A glutamine lies at the center of this site, touched by both chains of the antibody at once: the heavy chain (HC) pairs with its backbone, while the light chain (LC) lies against it from the other side. It belongs to a bacterial STAS domain-containing protein, the target here. Around it are a helix with greasy and charged faces, a proline-bearing loop and several arginines. All structures and binding effects described here come from computation; none has been measured.

Target sequence: MLKITRVTGTGTTTLMVSGRIRAEELPDLRRSVEAEPTRDVVLDLSEVSLVDVEVVRFLLHCEMQGIRLAHCPAYVREWMVREKRPP
Starting antibody, heavy then light variable domain: VH: QVQLQESGGGLVQPRGSLKLSCAASGFTFSDPNMNWVRQAPGKGLEWVARIIVSDNVAATYYADSVRDRFTISRDDSQSMLYLQMNNLKTEDTGIYYCVRLRGLGRFDYWGQGTTLTVSS VL: DIQLTQSPSSLAVSAGEKVTMNCKSSQNLNELGYPMNYLAWYRQKPGQSPKLLIYWDSKRASGVPDRFTGSGSGTDFTLTISSVQAEDLAVYYCKQVDIPITFGGGTKLEIK

The predicted pose of the binder on its target:
């Protein structure tokens, strides 16, 4: 179950993301990222347990558009690298 | 306040090398996604390279036109961004901008630019 | 790669007139799937660096006057200046955020 907790700092909003993230939950995560259009947003992934390929692609695109990923699990980071290298 | 200042441009012969620098101040340099964007004389804007640092890991990205010839790097202790350019071609001629990327795809701060001319 | 085609390439208007310029994307930028993409507009005055005007299709950047309006979605985007002023003399570029980042070819606005 996806859970998002918002922590606001000086000029930065950290979204603490926890649990299993599935493709059907991406609209909720996207809305949370887009709710802070004037602030720096950080996705903290320290409590994320499982993701699927659509979530990996979403995280890659977040990073590309200027969203910082913090504490990304090693297997997620490795998977993102593979998705960045298309066949 | 945020300030970006490029330097190191000049006149170089084809197949030559040059390193551009960008001094950053007024923000936490290690957090932002940093980019180089260039503009040939009388032409439009072209994205060149990006470096992102996350969890002490750097990821770099390049436009196809500069891949394997240019290397983007940064020194967070000095708040510096660099672009090492090798095997330069006349089509690399232009103004090079240091640019900060913020969330939702915003290039919100641009330096003043430094000019590279590649000519025989 | 996503190509952005801007039109017109140039135009000239009198101060006070309304100006509309377009940016057309080779792919739908706002499709509900992933990846996410955001259309932005930049203004480059003669001899100056580009400056962000509009991001996320229609949101005005801080300090941008109300006369600048971004609109559109999907493949067709528009920048409108409701009453052009002399300082609006510039080239205007649209940009998308997917890798590789691409800009439109620009629309040059001149004031008669």
């Amino acid at each position: 179950m996806l859970k998002i907790t918002r922590v606001t700092g000086t000029g930065t909003t950290t979204l603490m993301v926890s649990g299993r993230i599935r493709a059907e939950e991406l609209p909720d995560l996207r809305r949370s990222v887009e709710a802070e259009p004037t602030r720096d947003v950080v996705l903290d992934l320290s409590e994320v347990s499982l993701v699927d390929v659509e979530v990996v692609r979403f995280l890659l695109h977040c990073e590309m558009q200027g969203i910082r990923l913090a504490h990304c699990p090693a297997y997620v980071r490795e998977w993102m690298v593979r998705e960045k290298r298309p066949p | 306040q945020v300030q970006l200042q490029e330097s190191g441009g000049g006149l170089v012969q084809p197949r030559g090398s040059l390193k551009l620098s960008c001094a950053a101040s007024g923000f936490t340099f290690s957090d932002p996604n940093m980019n180089w964007v260039r503009q040939a004389p009388g032409k439009g804007l072209e994205w060149v390279a990006r470096i992102i640092v996350s969890d002490n890991v750097a990821a770099t990205y390049y436009a196809d036109s500069v891949r394997d010839r240019f290397t983007i790097s940064r020194d967070d202790s000095q708040s510096m961004l660099y672009l090492q350019m090798n095997n330069l071609k006349t089509e690399d001629t232009g103004i090079y901008y240091c640019v900060r990327l913020r969330g939702l795809g915003r290039f919100d701060y641009w330096g003043q630019g430094t000019t590279l001319t590649v000519s025989s | 790669d996503i190509q952005l085609t801007q039109s017109p390439s140039s135009l000239a208007v009198s101060a006070g007139e309304k100006v509309t310029m377009n940016c057309k994307s080779s792919q739908n930028l706002n499709e509900l799937g992933y990846p996410m993409n955001y259309l932005a507009w930049y203004r480059q005055k003669p001899g100056q660096s580009p400056k962000l005007l509009i991001y996320w299709d229609s949101k005005r950047a801080s300090g941008v006057p109300d006369r600048f309006t971004g609109s559109g979605s999907g493949t067709d985007f528009t920048l409108t200046i409701s009453s052009v002023q002399a300082e609006d003399l510039a080239v205007y570029y649209c940009k998308q955020v997917d890798i590789p980042i691409t800009f439109g070819g620009g629309t040059k606005l001149e004031i008669k």

That glutamine is target Q65. Numbering runs sequentially along each chain, so antibody positions may differ from standard schemes. Each design below changes the parent, meaning the best design so far; at first, that is the starting antibody.

The first design carries HC G103S, in CDR-H3. The parent's G103 has only light contact with target Q65, G66 and I67. It would seem that HC G103S leaves predicted affinity for the target where it was, and the parent is kept. The new serine hydrogen-bonds to target D40 and to the backbone of V41 and G66. These polar contacts may simply replace interactions with water, giving no net gain.

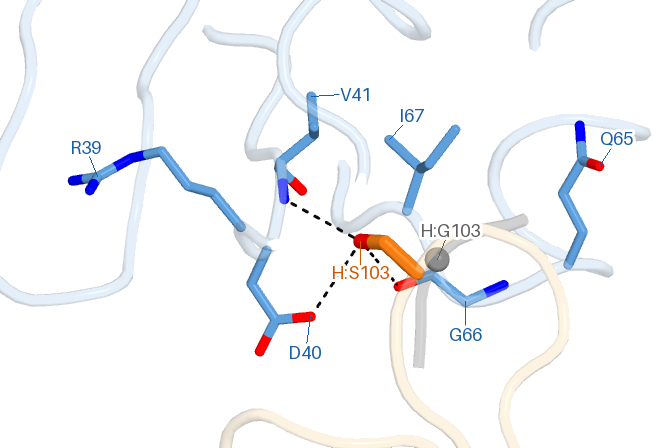
HC G103S, with the old side chain in gray, the new one in orange and target residues, including D40, V41 and G66, in blue. The close-ups each come from a single predicted structure, whose polar contacts are dashed; the text goes by what most predictions agree on, which may be fewer bonds.

Next comes LC W56Y, in CDR-L2. The parent's W56 lies against target E34. It is the W56Y variant whose binding is modelled here, and that binding is on par with the parent's, so W56 stays. Y56 still covers E34, adds a hydrogen bond to it and reaches target P37. Both side chains are large and aromatic, which probably explains why they are interchangeable here.

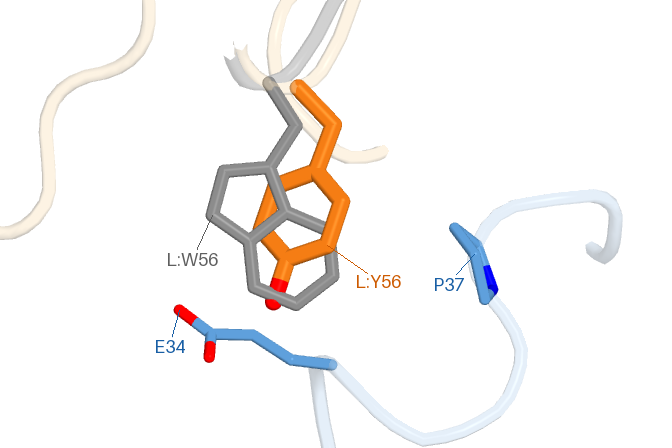
LC W56Y beside target E34 and P37.

The next design joins two replacements, HC L104F + LC I99F, one in each chain's third CDR. In the parent, L104 rests on target P37 and its backbone pairs with Q65, while I99 touches target M64. The predicted effect of L104F + I99F on target engagement is an improvement over the parent, and both replacements are carried forward. F104 keeps the backbone pairing and now reaches target V33, E34, P37 and V41; F99 still meets M64. The larger ring at HC 104 probably fills more of the greasy surface, though the pair was tested together.

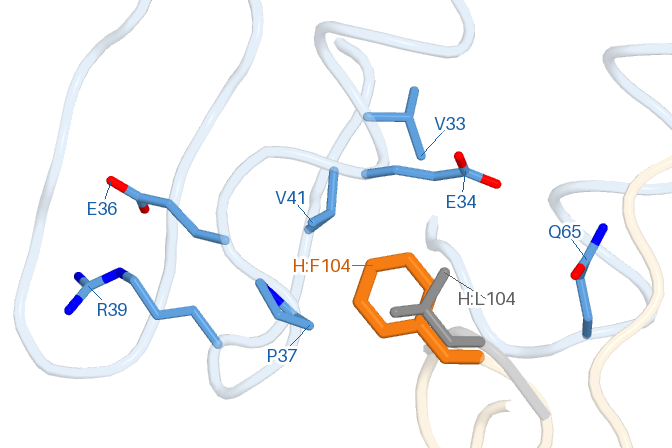
HC L104F among target V33, E34, P37, V41 and Q65.

HC R106I follows, late in CDR-H3. The parent's R106 forms a salt bridge with target D40. The predicted consequence of R106I is weakened binding, so the arginine stays. I106 touches target P37 instead, and some neighboring hydrogen bonds rearrange. The likely reason is charge: isoleucine cannot answer the aspartate.

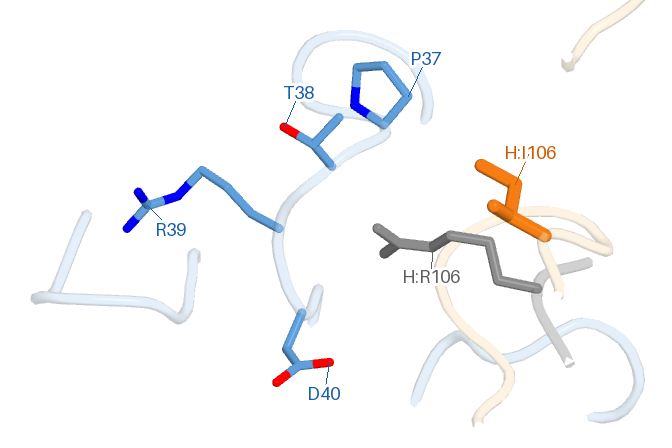
HC R106I near target P37 and D40.

LC P100T changes a CDR-L3 residue that has no lasting contact with the target. According to the prediction, the P100T variant binds the target better than the parent, and T100 is carried forward. T100 does not settle on the target either. Nearby, the backbone of LC V97 gains a hydrogen bond to target Q65, and F99 reaches target L60 and H61, while a few contacts elsewhere disappear. Such mixed changes do not clearly explain the gain.

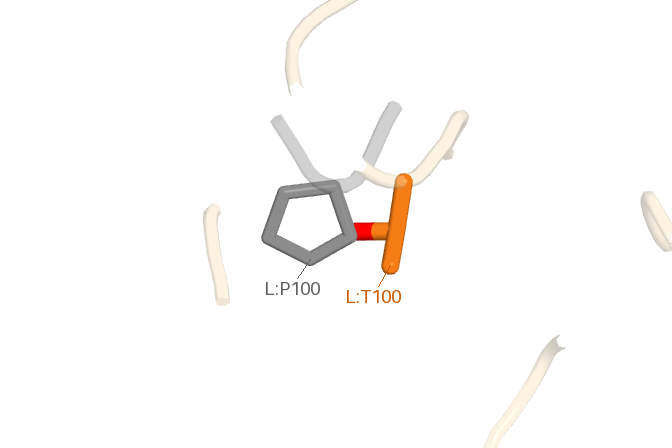
LC P100T, with no target residue close enough to be drawn.

Four replacements come together in HC R50D + F104Y + G105S + LC Y34R. In the parent, R50 (CDR-H2) hydrogen-bonds to the backbone of target M64 and rests on its side chain; F104 covers target V33, E34, P37 and V41; G105 pairs backbone to backbone with Q65; and LC Y34 (CDR-L1) lies against target R57 and H61. It would seem that this combination leaves predicted affinity where it was, and none of the four is kept. D50 and R34 make only slight contact, with target M64 and R30 respectively. Y104 hydrogen-bonds to the backbone of V33 and touches P37 and I67, S105 keeps the backbone pairing, and HC D31 gains a salt bridge with target R68. Gains and losses may offset each other, but the individual effects cannot be separated.

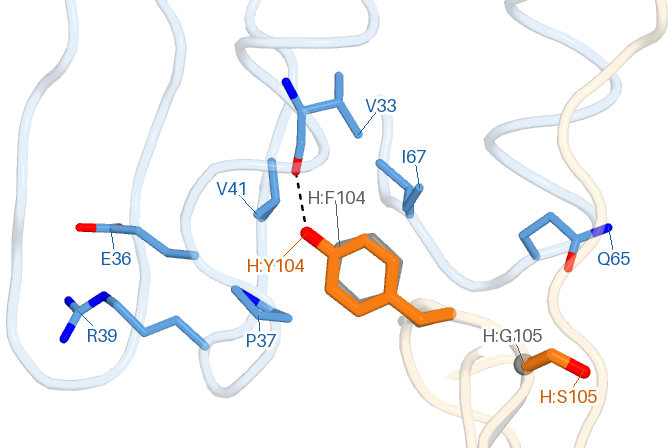
HC F104Y and G105S near target V33, P37, Q65 and I67.

HC G105Y stands alone in the next design. The parent's G105, in CDR-H3, pairs backbone to backbone with target Q65. It is the G105Y variant whose binding is predicted here, and that binding is far weaker than the parent's; glycine stays. Y105 keeps the pairing and lays its ring on Q65, yet LC M36 loses its contacts with target F58 and C62 and its backbone hydrogen bond to Q65. A bulky side chain in place of none probably crowds this tight spot.

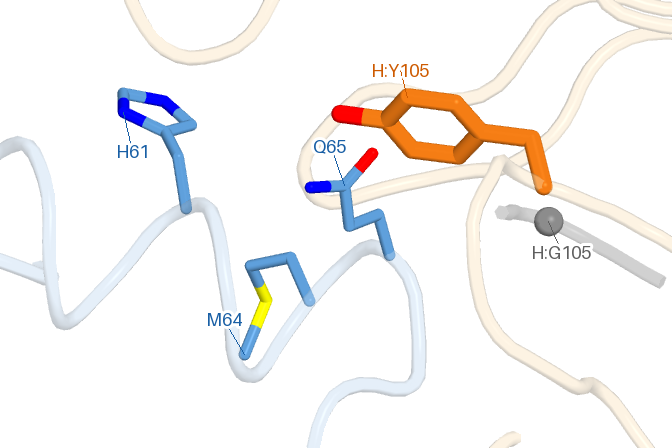
HC G105Y beside target H61, M64 and Q65.

HC S30W + R50Y places two aromatic residues in the heavy chain. The parent's S30 (CDR-H1) just grazes target R68, while R50 hydrogen-bonds to the backbone of target M64 and rests on its side chain. The predicted effect of S30W + R50Y on target engagement is a reduction relative to the parent, so neither is kept. W30 makes only fleeting contact with target D40 and R68; Y50 still touches M64 but loses the hydrogen bond. That loss may contribute, though the two effects are not separated.

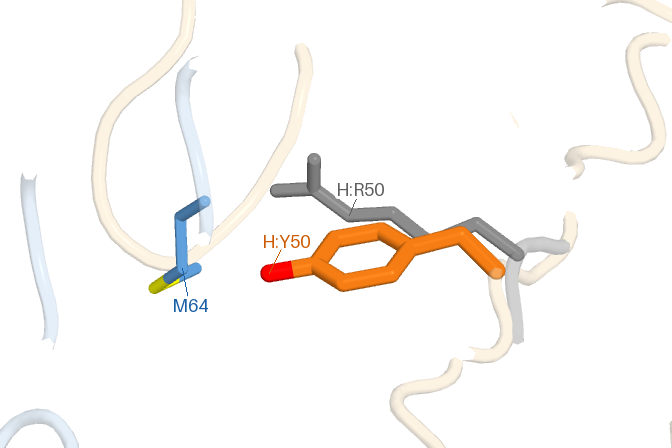
HC R50Y against target M64.

The next design combines HC A58I with LC L32I + P35R + M36L. In the parent, A58 (CDR-H2) and L32 (CDR-L1) have no lasting target contact. P35 touches target R30 and hydrogen-bonds to it through its backbone; M36 contacts target F58 and C62, with a backbone hydrogen bond to Q65. The predicted consequence of the four together is strengthened binding, and all are carried forward. L36 keeps that hydrogen bond and covers target R30, F58, H61 and C62, while R35 shifts to H61. I58 remains clear of the target and I32 only brushes R30. Broader greasy contact by L36 is a plausible contributor, but no single replacement can claim the gain.

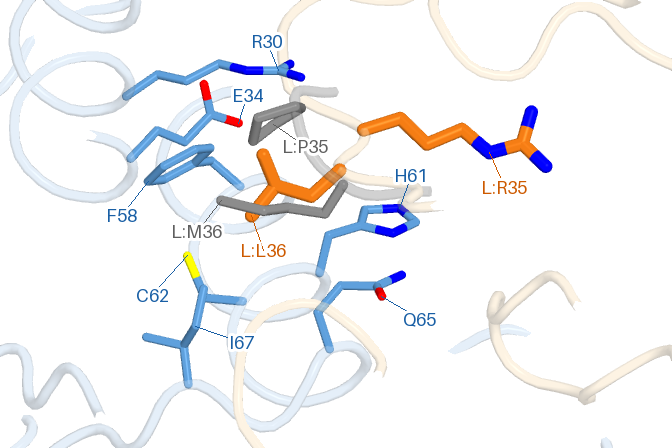
LC P35R and M36L around target R30, F58, H61, C62 and Q65.

HC S54P + L101I + G105S + LC F99A also spans both chains. The parent's S54 (CDR-H2) hydrogen-bonds to target E63 and R77, L101 (CDR-H3) touches Q65, G105 pairs with the Q65 backbone, and LC F99 covers target L60, H61, M64 and K84. According to the prediction, this variant binds the target worse than the parent, and all four are dropped. P54 touches E63 and R77 without hydrogen bonds, I101 has only loose contacts, S105 keeps the pairing, and A99 retains a slight touch on M64. The lost aromatic bulk at LC 99 may matter, but the shares remain unknown.

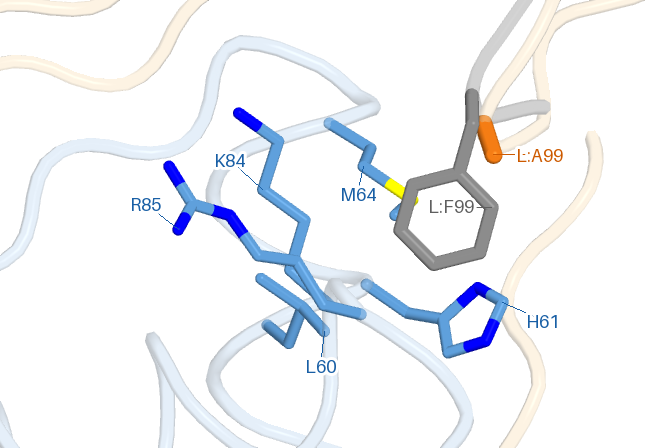
LC F99A near target L60, H61, M64 and K84.

HC G105Y returns, now joined to LC L36E. In the parent, G105 pairs with the backbone of target Q65, and L36 covers target R30, F58, H61 and C62 while its backbone bonds to Q65. It would seem that G105Y + L36E leaves predicted affinity for the target much lower, and the parent stands. Y105 again keeps its pairing and touches Q65. E36 loses all of L36's contacts and sits near target E34, a like charge that probably repels it. Since G105Y alone is also predicted to be very harmful, the share due to E36 is unclear.

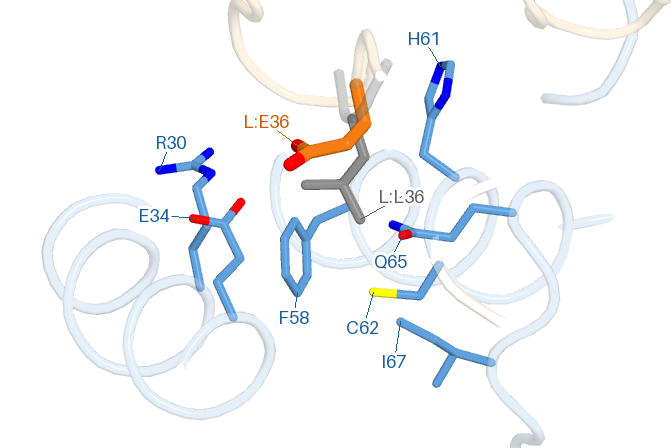
LC L36E near target R30, E34, F58, H61 and Q65.

HC N33D is combined with LC R35A + L36Y + Y38F. The parent's N33 (CDR-H1) hydrogen-bonds to the backbone of target E63, R35 touches H61, L36 has the broad contacts just described, and Y38 (CDR-L1) hydrogen-bonds to E34 while lying against it and Q65. It is this four-part variant whose binding is modelled, and that binding is weaker than the parent's; none is kept. D33 makes only light contact, A35 forms a backbone hydrogen bond to E34, Y36 loses lasting contact, and F38 meets H61 and Q65. Phenylalanine lacks the hydroxyl that could bond E34, one possible cost among several.

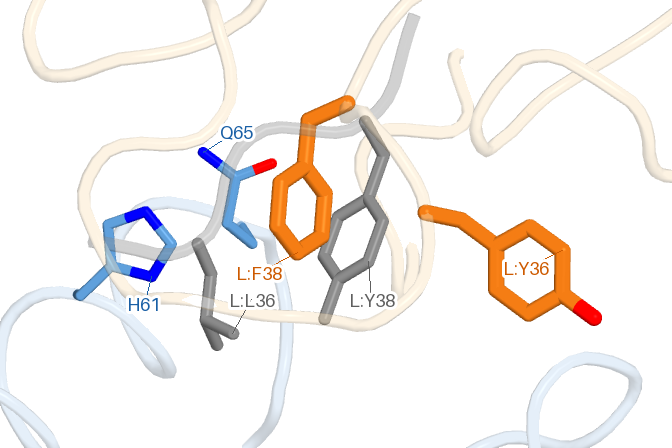
LC L36Y and Y38F near target H61 and Q65, with the old binder laid onto the new pose.

HC P32Y + LC N30D + N37S + I101V follows. The parent's P32 (CDR-H1) rests on target R68; N30 (CDR-L1) and I101 (CDR-L3) have no lasting contact, and N37 (CDR-L1) only grazes Q65. The predicted effect on target engagement is comparable to the parent, which is retained unchanged. Y32 gives up R68 for a glancing touch on D40, and the light-chain replacements change little at their own positions. Their mostly peripheral places may explain the small effect, even though HC D55 loses its salt bridge with target R77.

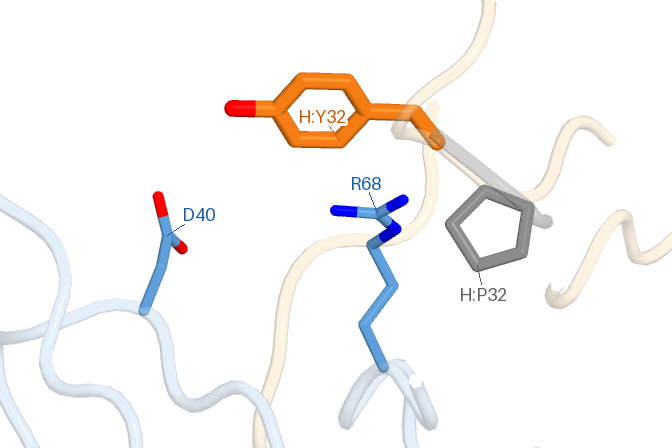
HC P32Y near target D40 and R68.

HC V57I is a small change in CDR-H2, where the parent's V57 lies against target R77. The predicted consequence of V57I is preserved binding, so valine remains. I57 also touches R77, although the D55 salt bridge with R77 and some edge contacts are lost. The two side chains are similar in size and greasiness, which likely accounts for the tie.

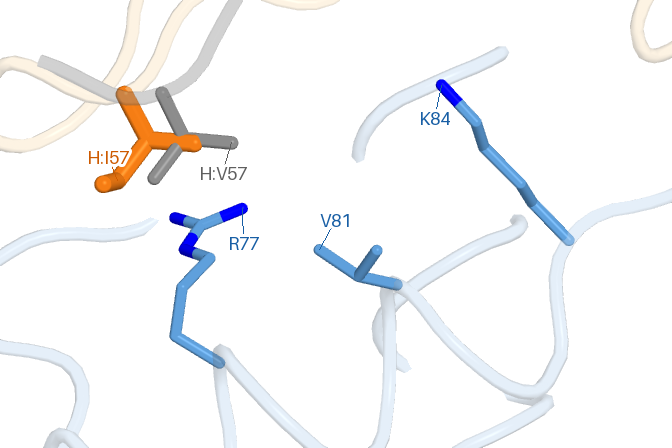
HC V57I near target R77, V81 and K84.

LC F99I revisits CDR-L3, where the parent's F99 covers target L60, H61, M64 and K84. According to the prediction, the F99I variant binds the target no differently from the parent, and F99 stays. I99 holds L60 and M64, gives up H61 and K84, and touches R85. HC D31 gains a salt bridge with target R68 as D55 loses the one with R77. Isoleucine probably still supplies enough greasy surface.

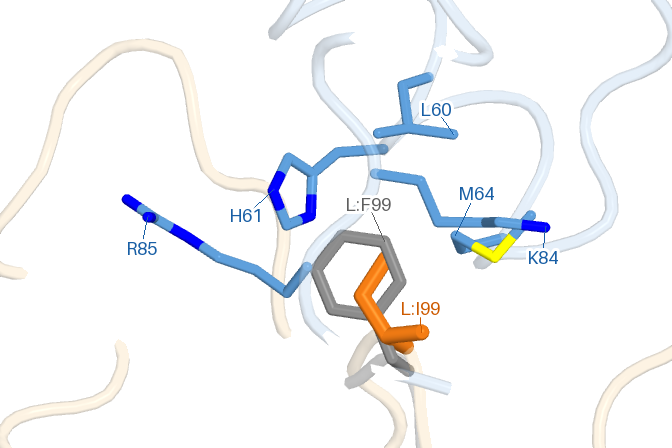
LC F99I near target L60, H61, M64, K84 and R85.

The overall best is therefore the design carrying HC A58I + L104F and LC L32I + P35R + M36L + I99F + P100T, which is predicted to bind far better than the starting antibody.

Best design, heavy then light variable domain: VH: QVQLQESGGGLVQPRGSLKLSCAASGFTFSDPNMNWVRQAPGKGLEWVARIIVSDNVIATYYADSVRDRFTISRDDSQSMLYLQMNNLKTEDTGIYYCVRLRGFGRFDYWGQGTTLTVSS VL: DIQLTQSPSSLAVSAGEKVTMNCKSSQNLNEIGYRLNYLAWYRQKPGQSPKLLIYWDSKRASGVPDRFTGSGSGTDFTLTISSVQAEDLAVYYCKQVDFTITFGGGTKLEIK

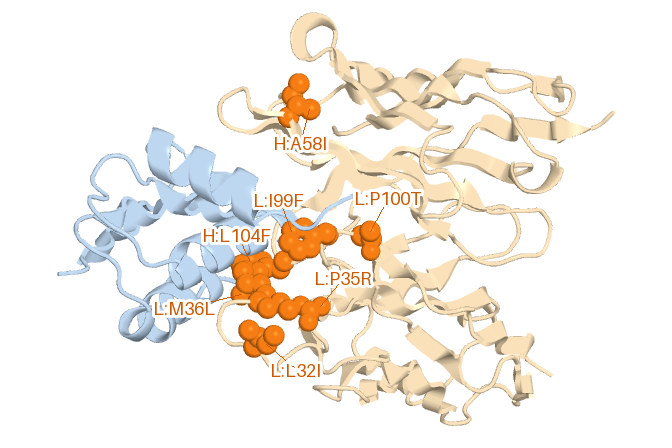
The whole final complex, with the target in pale blue, the binder in pale orange and the side chains that differ from the start as orange spheres.

What this target wants, as far as the predictions go, is a greasy core framed by matched charges and polar contacts. At HC 104 they favor a large aromatic side chain over target V33, P37 and V41; phenylalanine arrives in an improved pair, and tyrosine appears only in a mixed design that ties. At LC 99 they favor greasy bulk against L60 and M64: phenylalanine and isoleucine tie when compared directly, while alanine appears only in a weaker combination. At LC 36, leucine belongs to an improved group, whereas glutamate and tyrosine occur only in weaker ones, so a compact greasy residue is the safer choice.

HC 105 is best left as glycine. Tyrosine there is predicted to be severely harmful on its own, and serine, seen only in mixed designs, remains unresolved. HC R106 is worth keeping, since losing its positive charge near target D40 weakens predicted binding by itself. HC N33 and R50 and LC Y38 offer useful polar contacts, but their replacements were never tested alone. LC 56 accepts tryptophan or tyrosine beside E34, and HC 57 accepts valine or isoleucine beside R77.

The predictions advise against bulk at HC 105 and against giving up the charge at HC 106. With less certainty, they also caution against an acidic side chain near target E34. LC P100T is a useful reminder that a replacement can help without touching the target, for reasons the contacts do not reveal.